# A nanobody on the helices of an ANR family regulator

The starting design was a 119-residue nanobody (VHH), modelled against a mostly helical surface of an ANR family transcriptional regulator from Aeromonas. All structures here were computed, and each change in binding is a structure prediction model's judgement of the interface, with nothing measured. Residues are numbered sequentially along each chain, without an antibody numbering scheme.

Target sequence: MNKPVLIVSFLKVIGSIRAISHQVIGEFVSKEKYLEIAGQAANLERAKEFKLAAILWIEAQTFALASTNRMWCENRAERCRFMDEKKR

Starting nanobody: QVQLVESGGGLVQAGGSLRLSCAASGYISGILFMGWYRQAPGKERELVAGIMRLTGSTYYADSVKGRFTISRDNAKNTVYLQMNSLKPEDTAVYYCAALDVDTGGGKYWGQGTQVTVSS

In silico complex, binder last:
């Protein structure tokens, strides 16, 4: 077997493992940030702090990996903006 | 746990400028948002401008867009509000606020700094 070809194949495998590990870590970090920010957005909404709640819902949306979570954030933000206008 | 100290308020003529500063200290690693609220006599406290820690996204109230600019110096853990083209309607006590990840929706507040815009 040609040693240079084997070395290149081995390095490609290591590179692929690092790429997969980086993606998994990135998804974990994104999900953790989503929960932190969405949790505080929900707390603000319950406290009737609708302006800031809407801002945080949109921020949480940027970390949402699932389309259902992104749609949820958009809907909560719209609800908060409506409630803020009605409160005024 | 988090302490906020404002500075930069004062008396200024209409059309003038002021720059507010808010220095954060203590356990600041969990701050998600920092911003400025203001409260004029007889009015509710309103969010004027803010900046999200993680993305740097900014918010401005419609009444201040184009005149006020929020910025952050991460090295100093300080947020600035540059207020240009000031109007008498901007007269209020300005409060720095910080939202942490783990406050249940509560905010840390500074002591407030008076801004008075004379006509």
């Amino acid at each position: 077997m040609n040693k240079p070809v084997l070395i290149v194949s081995f390095l490609k495998v290591i590179g692929s493992i690092r790429a997969i590990s980086h993606q998994v870590i990135g998804e974990f970090v994104s999900k953790e940030k989503y929960l932190e920010i969405a949790g505080q957005a929900a707390n603000l909404e319950r406290a009737k702090e609708f302006k800031l709640a809407a801002i945080l819902w949109i921020e949480a949306q940027t970390f949402a990996l699932a389309s259902t979570n992104r749609m949820w954030c958009e809907n909560r933000a719209e609800r908060c903006r409506f409630m803020d206008e009605k409160k005024r | 746990q988090v302490q906020l100290v404002e500075s930069g308020g004062g008396l200024v003529q209409a059309g003038g400028s002021l720059r507010l500063s808010c220095a954060a200290s203590g356990y600041i690693s969990g701050i998600l948002f920092m911003g400025w609220y203001r409260q004029a006599p007889g009015k509710e406290r309103e969010l004027v401008a803010g900046i999200m820690r993680l993305t740097g996204s900014t918010y401005y109230a419609d009444s201040v867009k184009g005149r006020f600019t929020i910025s952050r110096d991460n090295a100093k853990n300080t947020v600035y509000l540059q207020m240009n083209s000031l109007k008498p309607e901007d007269t209020a006590v300005y409060y720095c606020a910080a939202l942490d990840v783990d406050t249940g929706g509560g905010k840390y507040w500074g002591q407030g700094t008076q801004v008075t815009v004379s006509s």

In CDR1, L32 lay against target I37 and Q40, and F33 against target L52. Framework L47 met target K51. In CDR2, M52 covered target L56 and E59, L54 reached target K33 and F63, T55 hydrogen-bonded to target E59, and Y59 rested on target K51 and I55.

In CDR3, L99 sat against target Q40, L44 and L56, and V101 against target E36. T103 and the backbones of D100 and G105 hydrogen-bonded to target Q40, while K107 formed a salt bridge with target E49.

Every swap below was in the nanobody. Each variant was built on and compared with the current lead, the best design up to that point.

## The loops across the helical face

The first variant, M52G with T103S and K107L, was predicted to be severely damaging. The model could not place it with confidence, so only the old contacts are known. Glycine removed the side chain covering target L56 and E59, serine trimmed a partner of target Q40, and leucine could not pair with the charge of target E49. Any of these may have mattered.

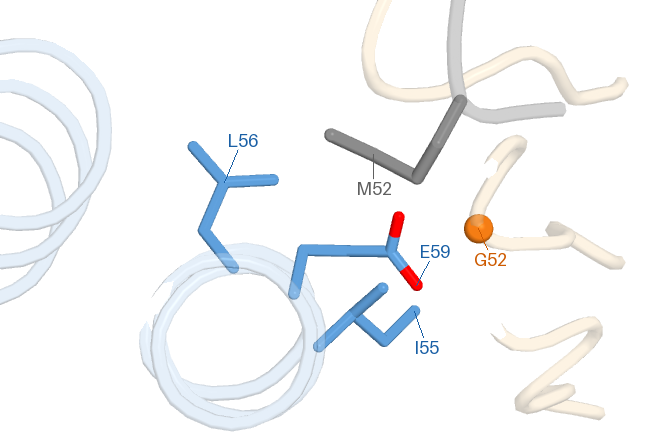
M52G near target I55, L56 and E59, with the old side chain in gray, the new one in orange and target residues in blue. The close-ups each come from a single predicted structure, whose polar contacts are dashed; the text counts only contacts that most of the models share.

S57N, L99E and G104T together made binding much less likely, by the model, and left no reliable pose. S57 and G104 had only grazed the target. L99E put a charge where leucine had met target L44 and L56, a plausible cost, although its effect was not isolated.

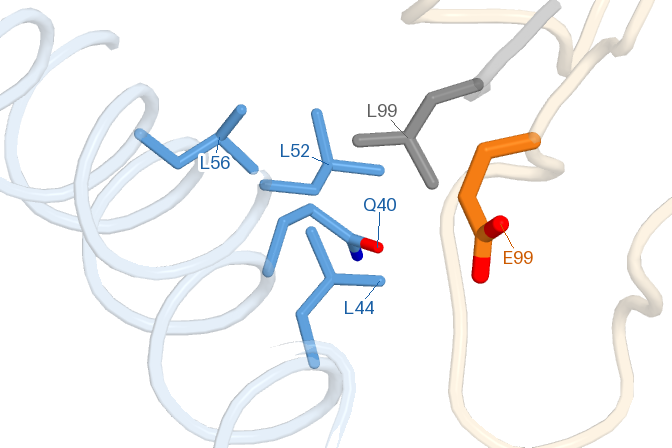
L99E beside target Q40, L44, L52 and L56.

Combining L32A, T55V and L99M was predicted to diminish binding sharply. The complex was again uncertain. Valine resembles threonine in shape but lacks the hydroxyl for a hydrogen bond to target E59. Alanine offered less surface to target I37, and methionine replaced a branched side chain at 99 with a more flexible one.

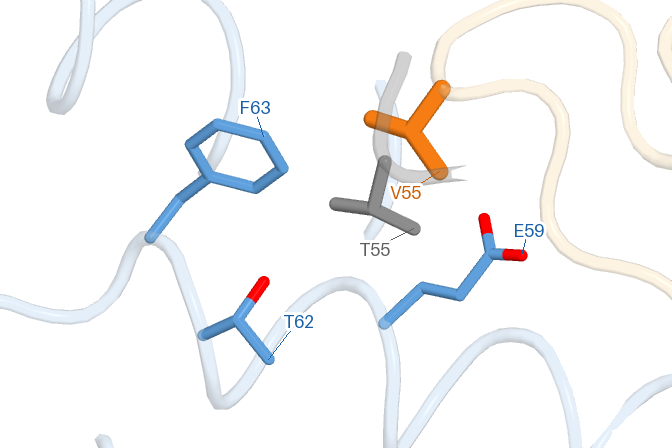
T55V with target E59, T62 and F63.

F33M, V101N and G105Y were expected to reduce affinity greatly. No dependable arrangement emerged. The swaps removed an aromatic ring from target L52, made the residue against target E36 polar, and added a large ring where the glycine backbone had bonded to target Q40.

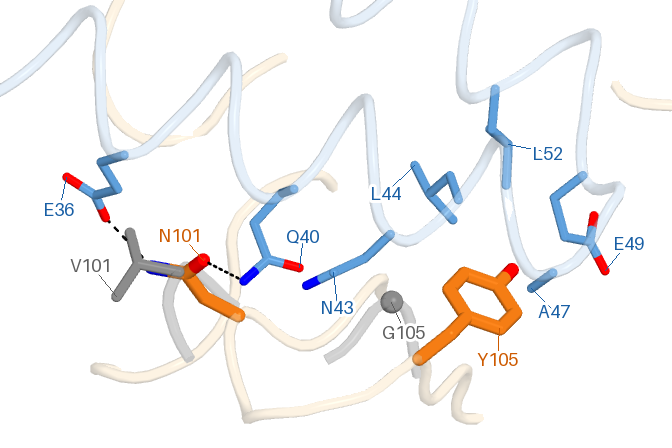
G105Y and V101N among target E36, Q40, N43, L44 and E49.

## Around target Q40 and the neighbouring CDR2 contacts

The variant with S57A, V101T and D102S was predicted to be strongly deleterious. T101 kept its contact with target E36, added a hydrogen bond to it, and bonded to target Q40 through its backbone. A57 and S102 stayed peripheral. However, T103 and G105 lost their bonds to target Q40, suggesting that the new bonds did not make up for a disturbed loop.

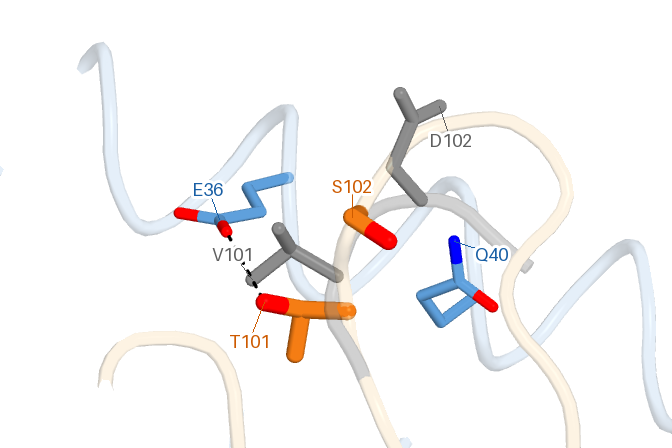
V101T and D102S near target E36 and Q40.

For M52F, D100G and T103S, the model predicted a steep fall in binding. F52 met target E59 but no longer L56, and neither G100 nor S103 bonded to target Q40. L54 traded target K33 and F63 for I37, which L32 lost, while S57 gained a hydrogen bond to target E59. The rigid ring may have fitted less well than methionine, or glycine may have loosened CDR3.

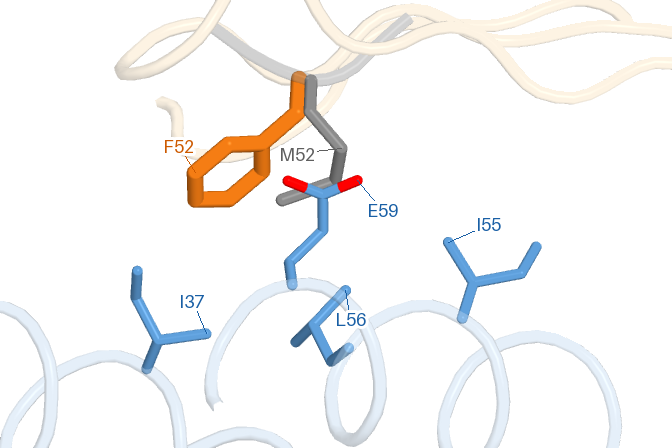
M52F with target I37, I55, L56 and E59.

L32T, D100H and K107G were predicted to be highly damaging as a set. With no trustworthy pose, the cause remained open. Threonine was shorter and more polar against target I37, histidine changed a residue whose backbone had bonded to target Q40, and glycine removed the partner of target E49.

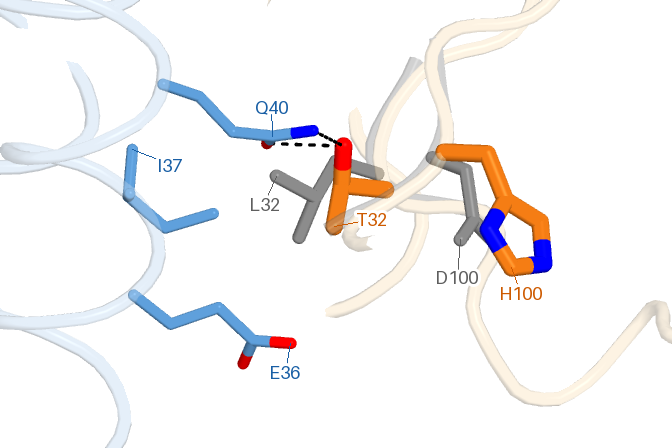
L32T and D100H near target E36, I37 and Q40.

With Y59Q, D100L and G105V, the nanobody was far less likely to bind, by the model. Q59 kept target I55 but lost K51. Both swapped CDR3 residues lost their backbone bonds to target Q40, with L100 making no consistent contact and V105 resting on target N43 and A47. The whole pose moved, rearranging the contacts of L32, M52 and L54, perhaps to accommodate the bulkier loop.

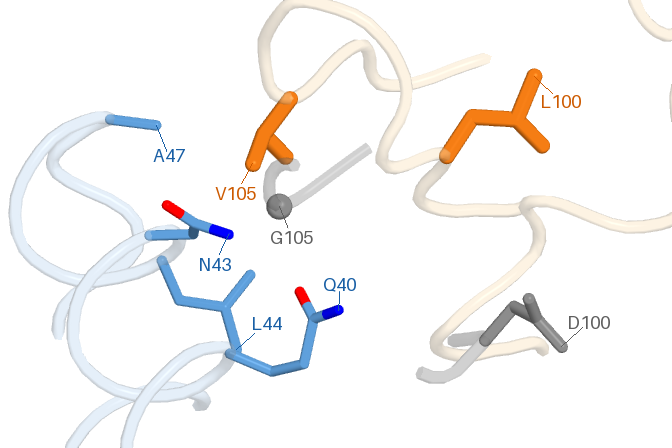
G105V and D100L beside target Q40, N43, L44 and A47.

A large loss of affinity was expected from V101L, D102V and G104E. L101 still lay against target E36 and gained a backbone bond to target Q40, while V102 and E104 only brushed the surface. T103 lost its bond to target Q40, but these modest changes do not readily explain so large a drop.

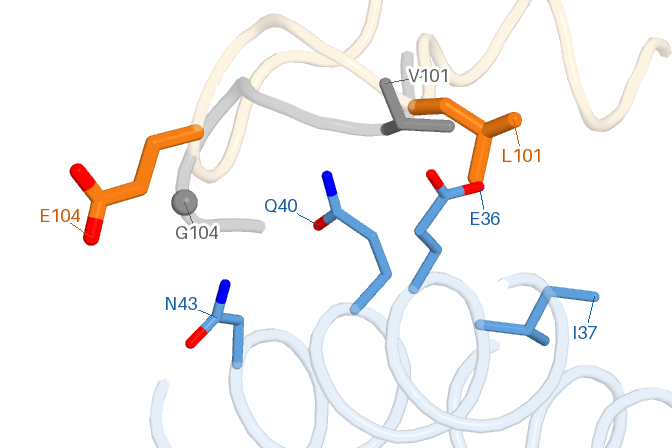
V101L and G104E near target E36, I37, Q40 and N43.

G105L alone was predicted to be strongly deleterious. Leucine made no lasting contact, and the bonds from positions 105 and 103 to target Q40 disappeared. V101 gained a backbone bond to that glutamine and L54 reached target I37, without offsetting the loss. Glycine permits close approaches and backbone angles that other residues disfavor, and the loop probably relied on this. The earlier variants with tyrosine or valine here fit that reading.

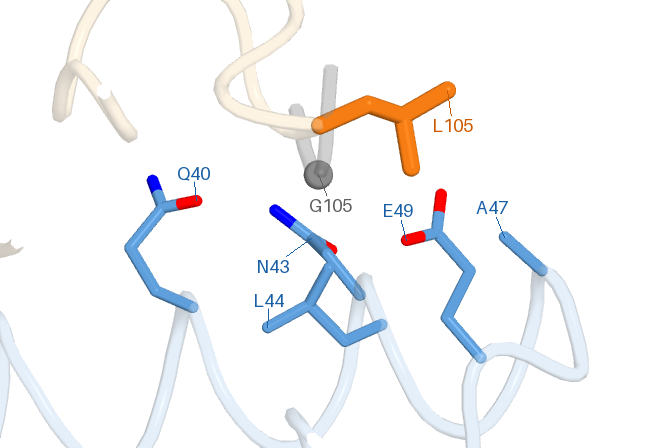
G105L with target Q40, N43, L44, A47 and E49.

## CDR2 along target K51 to F63

The single swap S57R was predicted to boost binding. Serine had scarcely reached target E59. Arginine formed a salt bridge with it, lay against target I58 and hydrogen-bonded to target T62, which T55 now also touched. Arginine's long aliphatic stem and charged tip seem well suited to a site with hydrophobic and acidic groups side by side. This variant became the current lead.

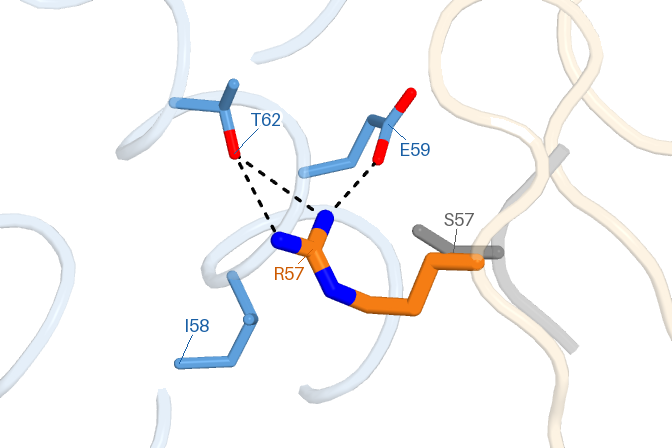
S57R beside target I58, E59 and T62.

Y59W was predicted to be neutral. In the current lead, Y59 rested on target K51 and I55 and also hydrogen-bonded to that lysine. Tryptophan kept the packing without the bond, suggesting that a broad aromatic face was sufficient. The swap was not carried forward.

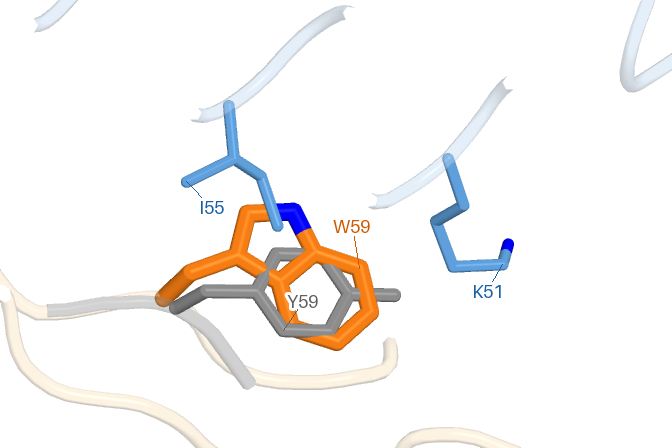
Y59W against target K51 and I55.

R57V, Y59E and D100L were expected to reduce affinity substantially. V57 gave up the arginine's contacts and only skimmed target E59. The nanobody's new glutamate at 59 formed a salt bridge with target K51 and still met target I55, and L100 kept the backbone bond to target Q40. Further bonds appeared from nanobody D62 to target R88 and from the G104 backbone to target Q40. These gains apparently could not replace the arginine, the aromatic ring or the aspartate.

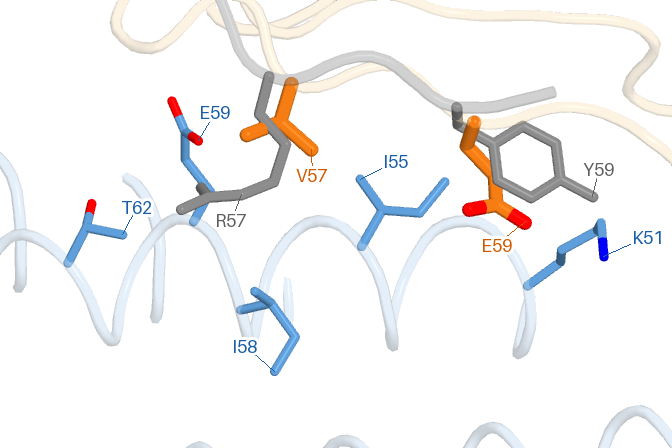
Y59E and R57V with target K51, I55, I58, E59 and T62.

M52P, L54G and K107L were predicted to diminish binding, though less drastically. Methionine had by now covered target I55, L56 and E59, whereas proline met only E59. G54 exchanged the contacts with target K33 and F63 for a backbone bond to target E59. L107 lay on target L52 in place of the salt bridge, and F33 reached target L56. R57, although unchanged, lost its hold on target I58, E59 and T62, so reshaping CDR2 may have displaced it.

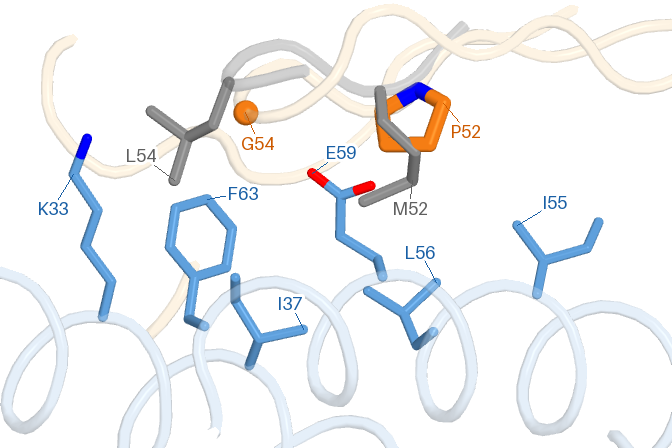
L54G and M52P among target K33, I55, L56, E59 and F63.

The model rated the variant with R57L, Y59M and V101I as much less likely to bind. Packing largely survived: L57 met target I55 and I58, M59 met target K51 and I55, I101 stayed on target E36, and L47 gained target L52. The polar bonds from positions 57 and 59 were gone. Since tryptophan had managed without the bond at 59, the loss of the arginine or of the ring is the likelier explanation.

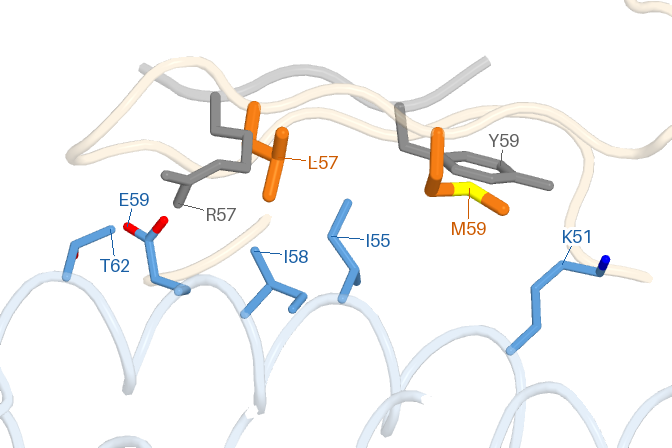
R57L and Y59M beside target K51, I55, I58, E59 and T62.

## The rim of CDR3 and the central contacts

D102Y, G104D and G106K together were predicted to be advantageous. Y102 and D104 remained at the fringe near target Q40, K106 made no persistent contact, and T103 lost its bond to target Q40. The contacts do not explain the gain, though a change in the loop's preferred shape is possible. All three swaps joined R57 in the current lead.

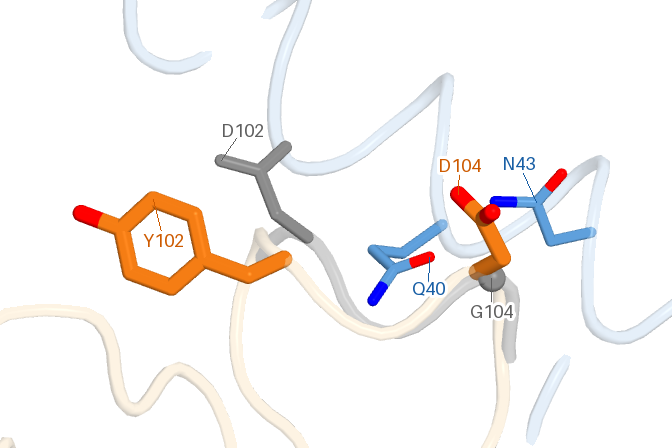
G104D and D102Y near target Q40 and N43.

T55H, L99T and Y102N were predicted to be very damaging. The model found no convincing pose. T55 had bonded to target E59 through both backbone and side chain while nestling against target T62 and F63, a space that histidine may not fit. Threonine at 99 offered less hydrophobic surface to target L56, and asparagine removed the newly added ring at 102.

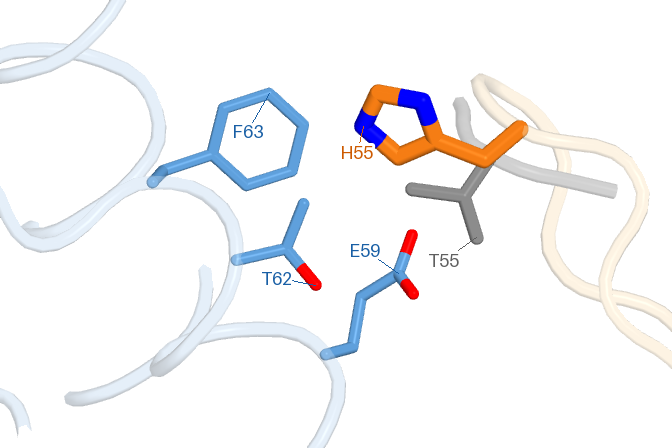
T55H, with the variant laid onto the earlier design's pose, near target E59, T62 and F63.

L54F, R57G and L99F were expected to cause a major drop in affinity. This complex was also too uncertain to read. Glycine removed the arginine side chain, and phenylalanines replaced the leucines that had fitted against target K33, F63 and L56. Both lost bonds and crowding were possible.

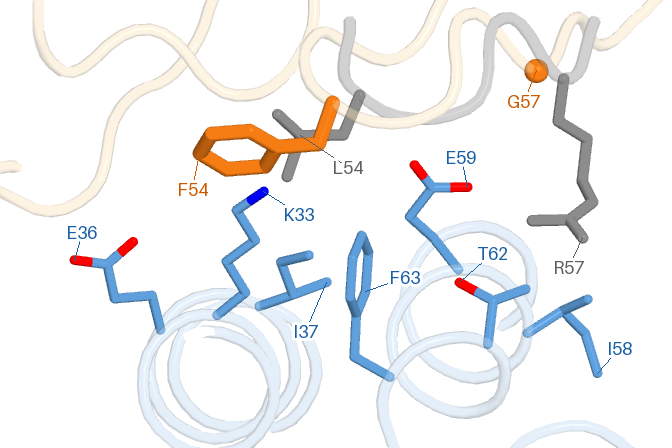
L54F and R57G among target K33, I37, I58, E59, T62 and F63.

## What the target asks of a binder

The best design overall carried S57R, D102Y, G104D and G106K. It was predicted to bind far better than the starting nanobody, with a confidently modelled interface.

Final nanobody: QVQLVESGGGLVQAGGSLRLSCAASGYISGILFMGWYRQAPGKERELVAGIMRLTGRTYYADSVKGRFTISRDNAKNTVYLQMNSLKPEDTAVYYCAALDVYTDGKKYWGQGTQVTVSS

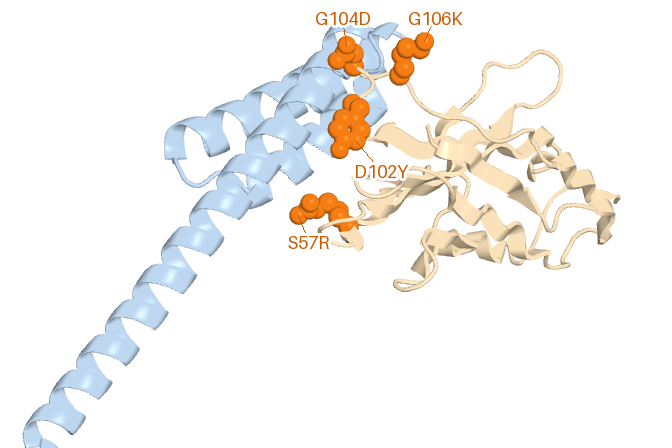
The whole final complex, with the target in pale blue, the nanobody in pale orange and the side chains that differ from the start as orange spheres.

Single swaps gave the clearest guidance. The predictions favor arginine at nanobody position 57, spanning target I58, E59 and T62. They favor glycine at 105, with its backbone bonded to target Q40. At 59, tyrosine and tryptophan served about equally against target K51 and I55.

Other preferences are less certain because the swaps came in groups. The favored design kept hydrophobic L32, F33, M52, L54 and L99 against target I37, L52, L56 and F63, with V101 on target E36. It also kept the small hydroxyl-bearing T55 at target E59, the D100 backbone at target Q40, and positive K107 opposite target E49. Y102, D104 and K106 were favored as a set, while the bond from T103 was dispensable in that setting.

The predictions argue against bulk at 105, against giving up the arginine at 57 and, more tentatively, against shrinking, enlarging or charging the hydrophobic contacts. A new hydrogen bond or salt bridge did not by itself signal improvement, as several variants gained one and were still predicted to bind worse.